Designing an antibody Fv against the regulatory protein zeste

The target is the regulatory protein zeste of Diabrotica virgifera virgifera, possibly just one domain of it. Every structure and outcome here is a model's prediction, not an experimental result.

Target sequence: MSKSVLNGTKIIILKEIRDKKAILFGSFSDKLTKKDKIECWKTVHQKSTSLGLVPPNKDWTYSRDVFWQNLKKTTMKKVDNRRKTGSGGGTDSKFTEMDN

Starting design: VH: EVQLQQSGTVLARPGASVKMSCKASGYDFIEHNMHWVKQRPGQGLEWIGTIDPFYGTTSYNQKFKGKAKLTAVTSASTAYMEVSSLTNEDSAVYYCTRISYSYDSYTTYWGQGTSVTVSS VL: DVLMTQTPLSLPVSLGDQASISCRSSQSLLDILGDNDLEWYLQKPGQSPKLLIYKASTRSSGVPDRFSGSGSGTDFTLKISRVEAEDLGVYYCFQDLYSYTFGGGTKLEIK

Folding the sequences together gives this model.
Amino acid sequence: MSKSVLNGTKIIILKEIRDKKAILFGSFSDKLTKKDKIECWKTVHQKSTSLGLVPPNKDWTYSRDVFWQNLKKTTMKKVDNRRKTGSGGGTDSKFTEMDN
Amino acid sequence: EVQLQQSGTVLARPGASVKMSCKASGYDFIEHNMHWVKQRPGQGLEWIGTIDPFYGTTSYNQKFKGKAKLTAVTSASTAYMEVSSLTNEDSAVYYCTRISYSYDSYTTYWGQGTSVTVSS
Amino acid sequence: DVLMTQTPLSLPVSLGDQASISCRSSQSLLDILGDNDLEWYLQKPGQSPKLLIYKASTRSSGVPDRFSGSGSGTDFTLKISRVEAEDLGVYYCFQDLYSYTFGGGTKLEIK
């Protein structure tokens, strides 16, 4: 997979996670359970494997605990380098910056 | 602490079936897939298949399709494997095992194994 | 299917020796993230296998630093810098990029 195509498919997953952030990262409640979060992460995992970003044999926790953490860390390094003179936004701007 | 406790030794006759269990504790059973592995006496390890206890879906090594059947009972935190139409080739120790991932490491957990001996 | 070939099948050593075990896969185990999906397990006599190394070179928690893994793509090596009695048993390489395959095993035993 070329670097340009790989970056494009990573953006697709970043947008998917952003669109689902209320479930993936929200606080547990009557309306948001562990099963809801697991199901949502399994959906992200299935899409990540179909795009060739995660090996298909890995179980869904690989996407949450290895792939996403790696992607988040790499994206945050890029954001920090661009912010050497100044500010970024809050949590919502982190997802916007990850898109870039 | 994570533990995988497997059912006891089985002595079986050719043509019969055996159903063995793997009871999980120390974690939420639905959060992780469960794998099954075969080891014949004095031989290496073979992957049999995997079950996703959240959906009850399975994936098998082609060699074991139709030979092994994986199920799970989530209310009991227990995975099961049934091996059918037993022959001497099925005499082995069978393990259940789970992979756990974290950001910068992962760990595996193995049951103690279930010994199956098939004899006439 | 990915074939995993380990050499040697048996490796007799004296305590304190260096040991080296080879694993070759029929296909590259380098994934799109740049990780090699290759693990090493030790099975001591009468015990279940235990994870030693993952991603070809990363030691699992609690594994002594005398164990080291190296290699990429199709060729991998496990080294034990100074063999101790607790290291004896059968070593397996394992891949999980294309389904799941164990190598045939290498028995580490005392001369």
């Amino acid at each position: 997979m070329s670097k340009s195509v790989l970056n494009g498919t990573k953006i697709i997953i970043l947008k998917e996670i952003r669109d689902k952030k209320a479930i993936l990262f929200g606080s547990f409640s009557d309306k948001l359970t562990k099963k809801d979060k697991i199901e949502c992460w399994k959906t992200v995992h299935q899409k990540s494997t179909s795009l060739g970003l995660v090996p298909p044999n890995k179980d869904w926790t690989y996407s949450r605990d290895v792939f996403w953490q790696n992607l988040k860390k790499t994206t945050m390094k890029k954001v920090d380098n661009r912010r050497k003179t100044g500010s970024g936004g809050g949590t919502d701007s982190k997802f916007t910056e990850m898109d870039n | 602490e994570v533990q995988l406790q497997q059912s006891g030794t089985v002595l079986a006759r050719p043509g019969a079936s055996v159903k063995m269990s793997c009871k999980a504790s120390g974690y939420d059973f639905i959060e992780h897939n469960m794998h099954w592995v075969k080891q014949r006496p004095g031989q290496g390890l073979e992957w049999i298949g995997t079950i996703d206890p959240f959906y009850g879906t399975t994936s098998y090594n082609q060699k074991f399709k139709g030979k092994a059947k994986l199920t799970a009972v989530t209310s009991a935190s227990t995975a099961y494997m049934e091996v059918s139409s037993l022959t001497n080739e099925d005499s082995a120790v069978y393990y259940c095992t789970r992979i756990s991932y974290s950001y910068d490491s992962y760990t595996t957990y193995w049951g103690q194994g279930t010994s199956v001996t098939v004899s006439s | 299917d990915v074939l995993m070939t380990q050499t040697p099948l048996s490796l007799p050593v004296s305590l304190g020796d260096q040991a080296s075990i080879s694993c070759r896969s029929s296909q590259s185990l380098l994934d799109i993230l740049g990780d090699n999906d290759l693990e090493w397990y030790l099975q001591k006599p009468g015990q279940s296998p235990k994870l030693l190394i993952y991603k070809a070179s990363t030691r699992s928690s609690g594994v002594p630093d005398r164990f080291s893994g190296s290699g990429s793509g199709t060729d991998f090596t496990l080294k034990i810098s100074r063999v101790e009695a607790e290291d004896l048993g059968v070593y397996y390489c394992f891949q999980d990029l294309y389904s799941y395959t164990f190598g045939g095993g290498t028995k580490l035993e005392i001369k």

HC and LC mark the binder's heavy and light chains, each numbered sequentially. The starting design spans two target helices and a loop. On the first helix, HC D28 and E31 form salt bridges with target K34, HC D52 pairs with target K42, and HC I30 and F54 cover target I38. On the second, HC Y101, HC Y103 and LC L33 meet the target between Y62 and Q69. The LC holds the loop around target P55, N57 and K58. Each design is made from, and compared with, the best so far, called the template.

Design 1. The LC I32V variant is predicted to gain affinity. In CDR-L1, isoleucine lies against target M1 and L53, while valine keeps L53 and trades M1 for G52. The shorter side chain may sit more easily beside the target loop. This design becomes the template.

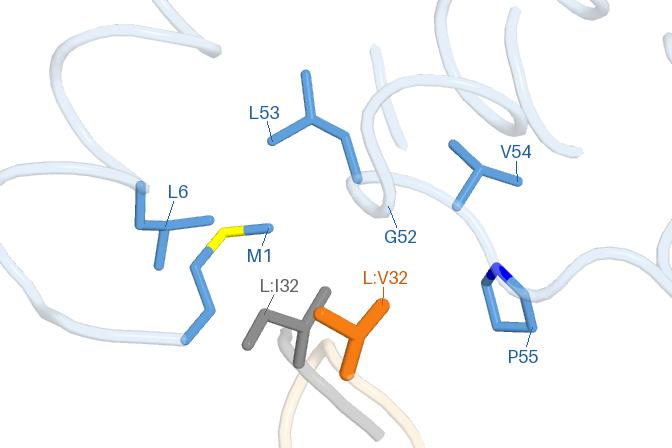
LC I32V near target M1, G52 and L53, with the old side chain gray, the new one orange and target residues blue. The close-ups each come from a single predicted structure, whose polar contacts are dashed; the description keeps to bonds found in a majority of the models.

Design 2. With HC I30K, Y101M and Y103R, the binder is predicted to bind far more weakly than the template. No reliable pose emerges. The original residues touch both helices, including target K35, Y62 and K73. Adding positive charge near those lysines may be unfavorable, but the three effects cannot be separated.

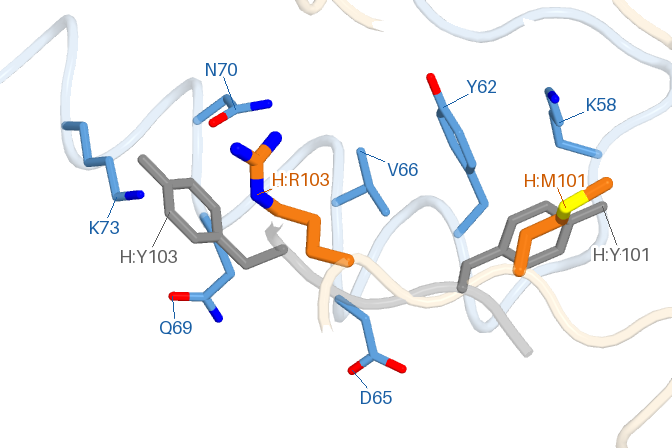
HC Y103R and Y101M near target Y62, D65, Q69 and K73.

Design 3. The variant with HC E31K, HC S102R and LC D35S probably binds far worse, according to the model, which cannot place it confidently. HC S102 and LC D35 only graze the target in the template, whereas HC E31 pairs with target K34. Reversing that charge is a plausible, unproven cause.

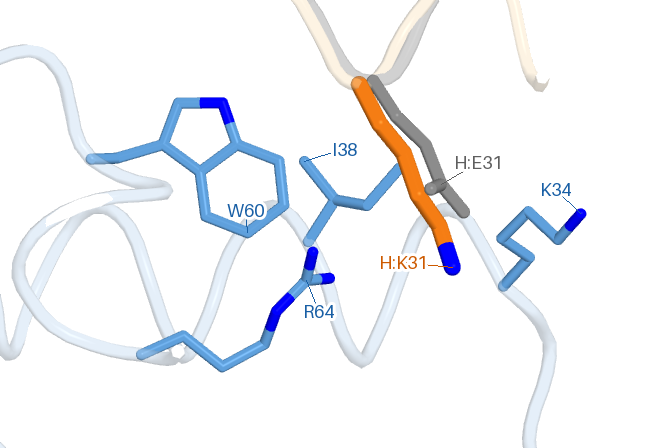
HC E31K, laid onto the earlier design's pose, near target K34, W60 and R64.

Design 4. With HC Y106L, binding is expected to decrease relative to the template. Neither residue makes lasting contact with the target, yet HC Y101 loses target K58 and HC Y103 loses target Q69, while other contacts form. The tyrosine may help shape CDR-H3 from behind the interface.

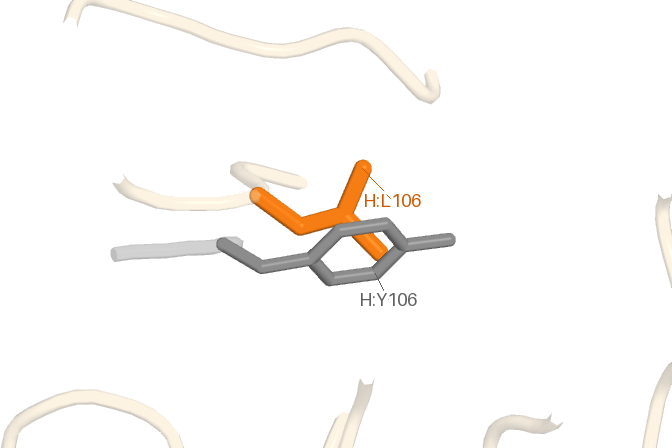
HC Y106L, with no target residue close enough to be drawn.

Design 5. The replacement is HC F54L, and predicted affinity worsens sharply. The CDR-H2 phenylalanine rests on target K35, I38, E39 and K42; with leucine, the model finds no dependable pose. A flat ring presumably covers I38 and the neighboring side chains' carbon stems better than a smaller, branched group.

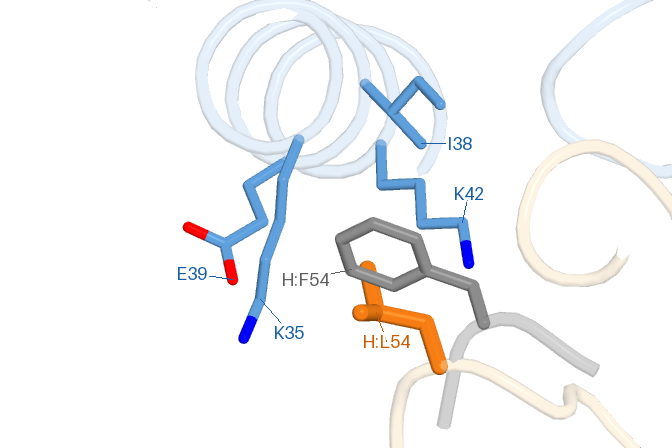
HC F54L near target K35, I38, E39 and K42.

Design 6. The variant with HC H32Y, LC D37H and LC L97Y gains a great deal of predicted affinity. LC H37 trades a salt bridge to target K58 for a hydrogen bond and packing against target P55, K58 and Y62. Where leucine only brushes the loop, LC Y97 lies on target P55 and P56 and makes a backbone hydrogen bond with N57. HC Y32 keeps the histidine's contact with target T61, and HC E31 gains a salt bridge to target R64. Fuller coverage of the loop may explain the gain, and all three replacements enter the template.

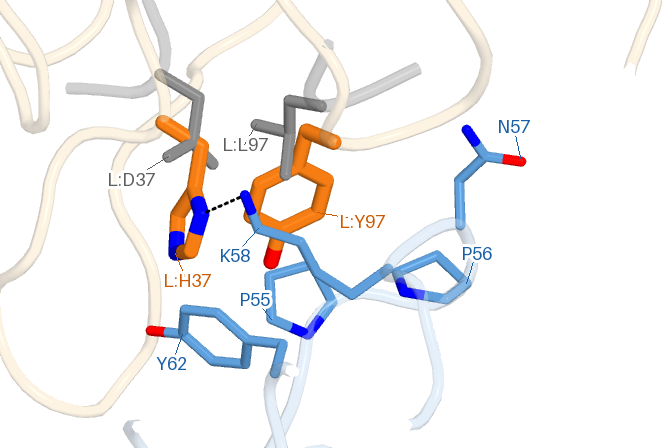
LC D37H and L97Y near target P55, P56, N57, K58 and Y62.

Design 7. Carrying HC F54W, LC L33I and LC Y97V, the binder is modelled to bind more weakly than the template. Tryptophan keeps only target K35 from the phenylalanine's patch, isoleucine loosens the hold on target L6 and F67, and valine loses target P56 and the N57 backbone bond. Any of these could contribute.

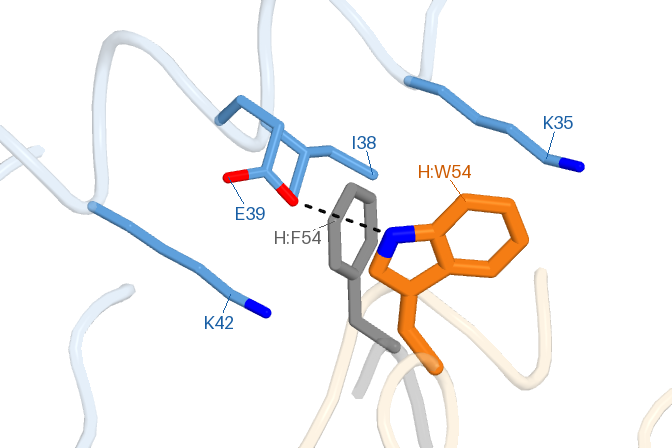
HC F54W near target K35, I38, E39 and K42.

Design 8. The variant with HC D52W, LC L33F and LC Y97F is predicted to bind far worse. Its pose is too uncertain to read. Tryptophan cannot keep the salt bridge to target K42, and phenylalanine at LC 33 may crowd target L6 and F67. Whether LC Y97 needs its hydroxyl remains open.

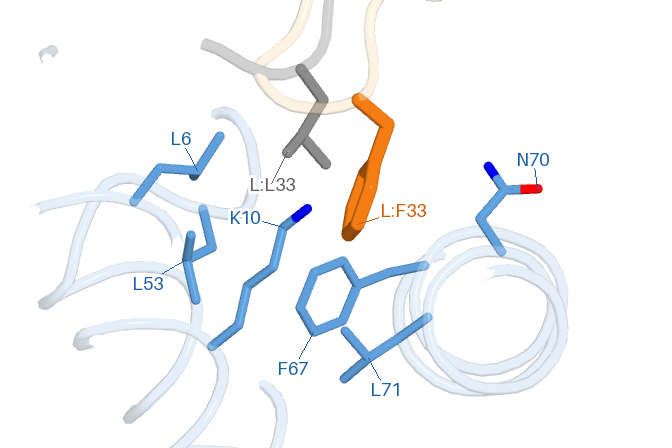
LC L33F near target L6, L53 and F67.

Design 9. Once HC I99V, LC A56G and LC Y100P are introduced, binding is expected to increase. The first two positions have no stable target contact before or after. LC P100 still touches target N57 but lacks the tyrosine's hydrogen bond, and LC S99 loses its bond to N57 too. The contacts do not explain the gain, though proline might stiffen CDR-L3. The template takes all three.

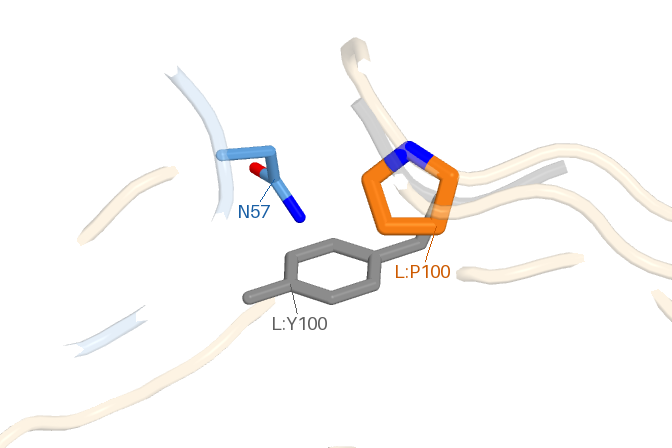
LC Y100P beside target N57.

Design 10. The replacements are HC Y101N, LC D96W and LC Y98M, and predicted affinity falls steeply. Asparagine still reaches target Y62 and V66, but offers less nonpolar surface than tyrosine. Tryptophan gives up the salt bridge to target K58 and leans on N57. Methionine keeps target P56, although LC Y97 loses it. No single cause is isolated.

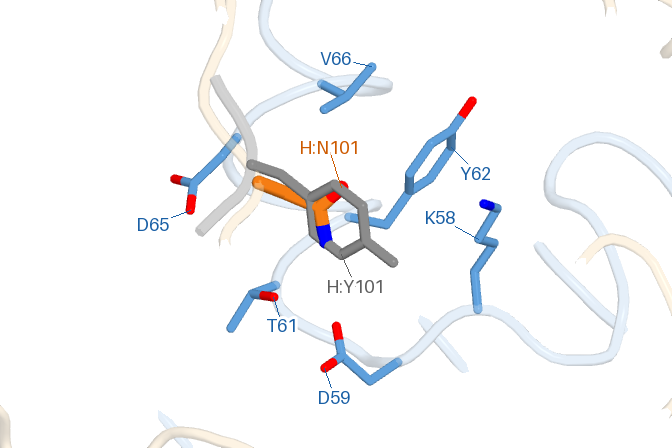
HC Y101N near target Y62 and V66.

Design 11. The variant with HC Y103R, LC L33A and LC D35E loses much predicted affinity. Arginine preserves the backbone bond to target D65 but brings its charge close to target K73. Alanine loses the leucine's contact with target F67, while either acid at LC 35 just skims target Y62. Repulsion and lost packing are both reasonable suspects.

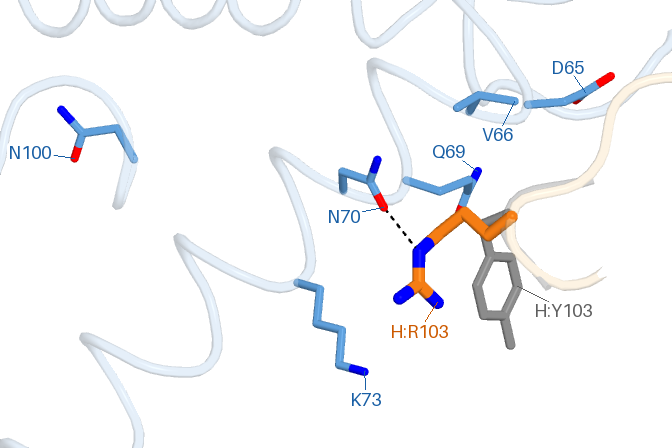
HC Y103R near target D65, Q69, N70 and K73.

Design 12. With LC Y97L alone, the binder is predicted to bind more weakly than the template. Leucine keeps target P55 but loses P56 and the N57 backbone bond, and HC E31 parts from target R64. This reversal suggests that the tyrosine contributes to design 6, consistent with aromatic rings stacking well on prolines.

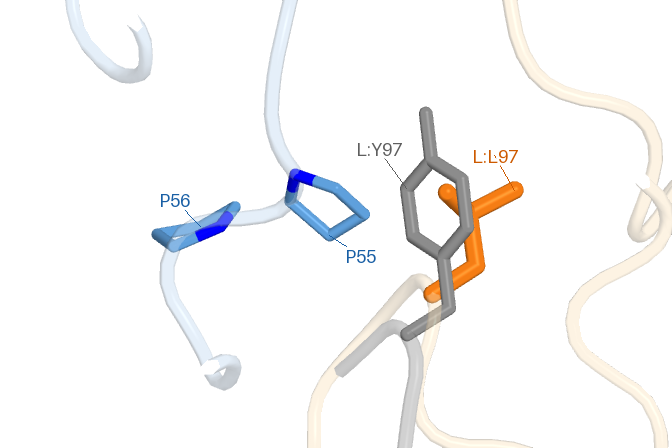
LC Y97L beside target P55 and P56.

Design 13. The variant with HC D52Y, HC Y103R and LC Y98K probably binds far worse, the model indicates. The salt bridge to target K42 becomes a hydrogen bond, arginine loses the backbone bond to target D65, and lysine leaves target P56. HC I30 and F54 also lose contacts on the first helix, so the damage appears widespread.

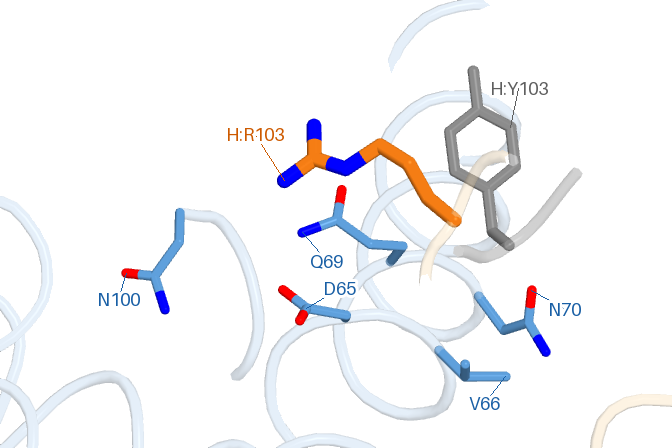
HC Y103R near target D65, V66 and Q69.

Design 14. With HC Y101W, binding is expected to decrease greatly. Tryptophan keeps target Y62 and V66 and adds K58, while HC I30 loses target K35. Extra contact need not mean a better fit: the larger ring may nudge the binder out of position, though the contacts alone do not account for so large a drop.

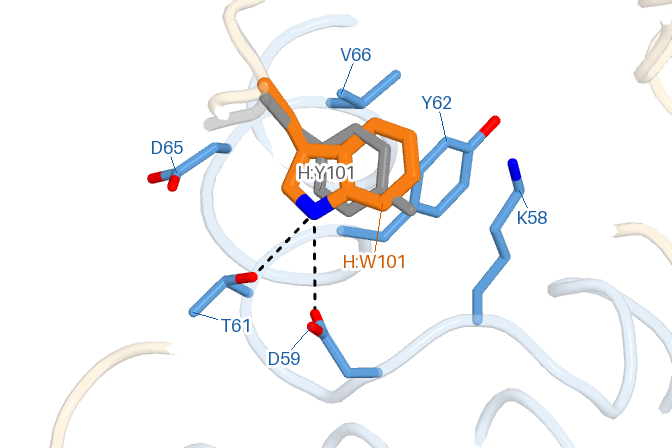
HC Y101W near target K58, Y62 and V66.

Design 15. The replacement is HC D28Q, and predicted affinity is much reduced. Aspartate forms a salt bridge with target K34, which neutral glutamine scarcely reaches. Contacts with target K35, L53 and P56 disappear as well, suggesting that this charge pair helps anchor the whole pose.

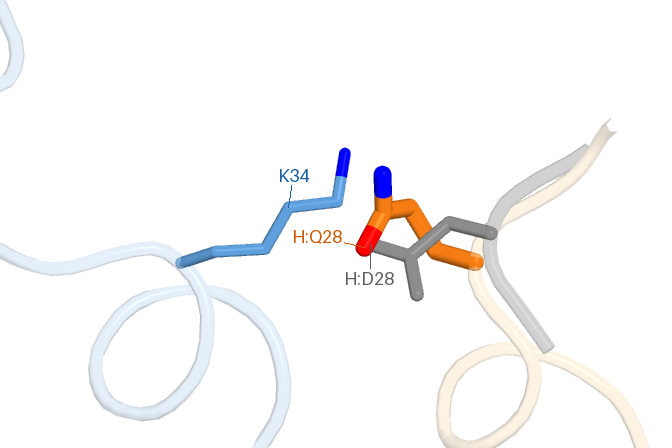
HC D28Q beside target K34.

Design 16. The variant with LC D96N, Y97L and Y98E loses predicted affinity. Asparagine swaps the salt bridge to target K58 for hydrogen bonds with N57 and K58, and both tyrosine contacts with target P56 vanish. LC Y97L is unfavorable by itself, so the other two need not be responsible.

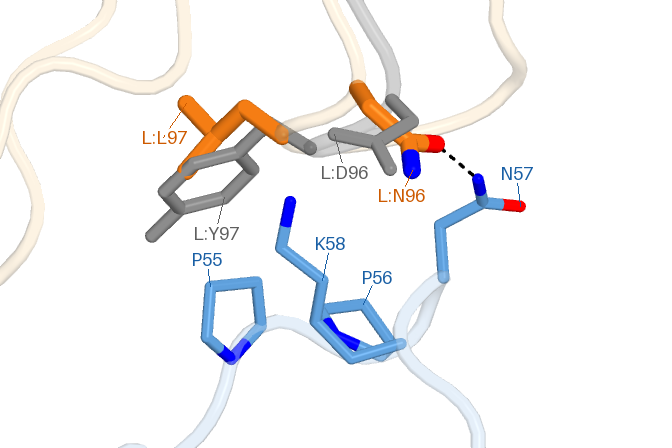
LC Y97L and D96N near target P55, P56, N57 and K58.

Design 17. With HC D28N, HC Y103F and LC D96L, the binder is computed to bind far more weakly than the template. Phenylalanine keeps the backbone bond to target D65 and adds N70 and K73. However, leucine drops the salt bridge to target K58, and both bridges to target K34 are lost. Design 15 makes the neutralized HC 28 a likely contributor.

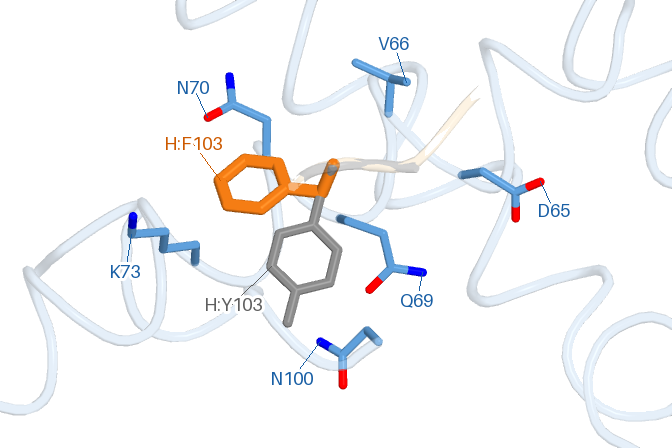
HC Y103F near target D65, Q69, N70 and K73.

Design 18. The LC D96Y variant probably binds about as well as the template, by prediction. Tyrosine loses the salt bridge to target K58 but packs against N57 and K58 and makes hydrogen bonds with N57, K58 and D59. These apparently compensate, so the charge here seems dispensable. The template keeps its aspartate.

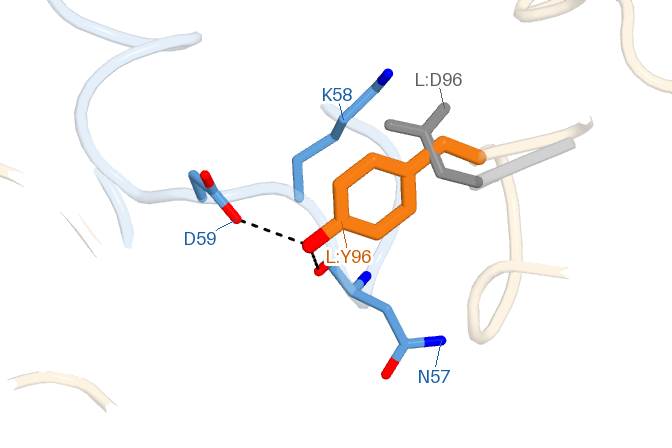
LC D96Y near target N57, K58 and D59.

The best overall is design 9, predicted to bind far more strongly than the starting design, with a confidently modelled interface. It carries HC H32Y and I99V, and LC I32V, D37H, A56G, L97Y and Y100P.

Final design: VH: EVQLQQSGTVLARPGASVKMSCKASGYDFIEYNMHWVKQRPGQGLEWIGTIDPFYGTTSYNQKFKGKAKLTAVTSASTAYMEVSSLTNEDSAVYYCTRVSYSYDSYTTYWGQGTSVTVSS VL: DVLMTQTPLSLPVSLGDQASISCRSSQSLLDVLGDNHLEWYLQKPGQSPKLLIYKGSTRSSGVPDRFSGSGSGTDFTLKISRVEAEDLGVYYCFQDYYSPTFGGGTKLEIK

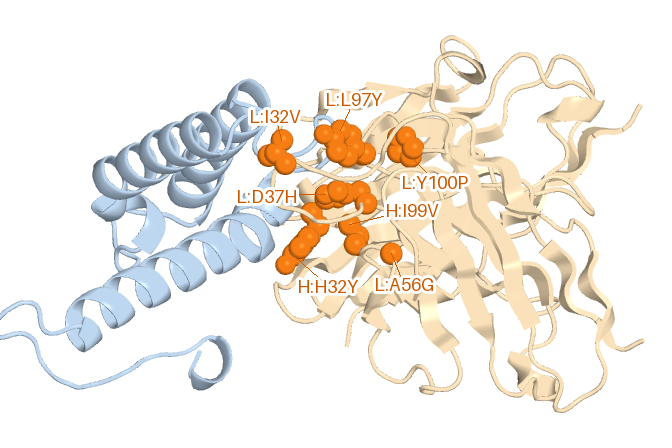
The whole final complex, with the target pale blue, the binder pale orange and side chains that differ from the start as orange spheres.

On the first helix, the predictions favor an acid at HC 28 facing target K34 and phenylalanine at HC 54 over target I38. On the second, they favor tyrosine at HC 101 against target Y62 and V66, supported perhaps by HC Y106. Along the loop, they favor valine at LC 32 beside target L53 and tyrosine at LC 97 on the two prolines. LC H37 accompanies the large gain but is never tested alone, and LC 96 accepts aspartate or tyrosine.

Combined replacements give weaker support for keeping the acids at HC 31 and 52, tyrosine at HC 103 and leucine at LC 33. The predictions argue against neutralizing the partners of target K34, shrinking or enlarging the rings at HC 54 and 101, and, less certainly, placing positive charge near the target's lysines.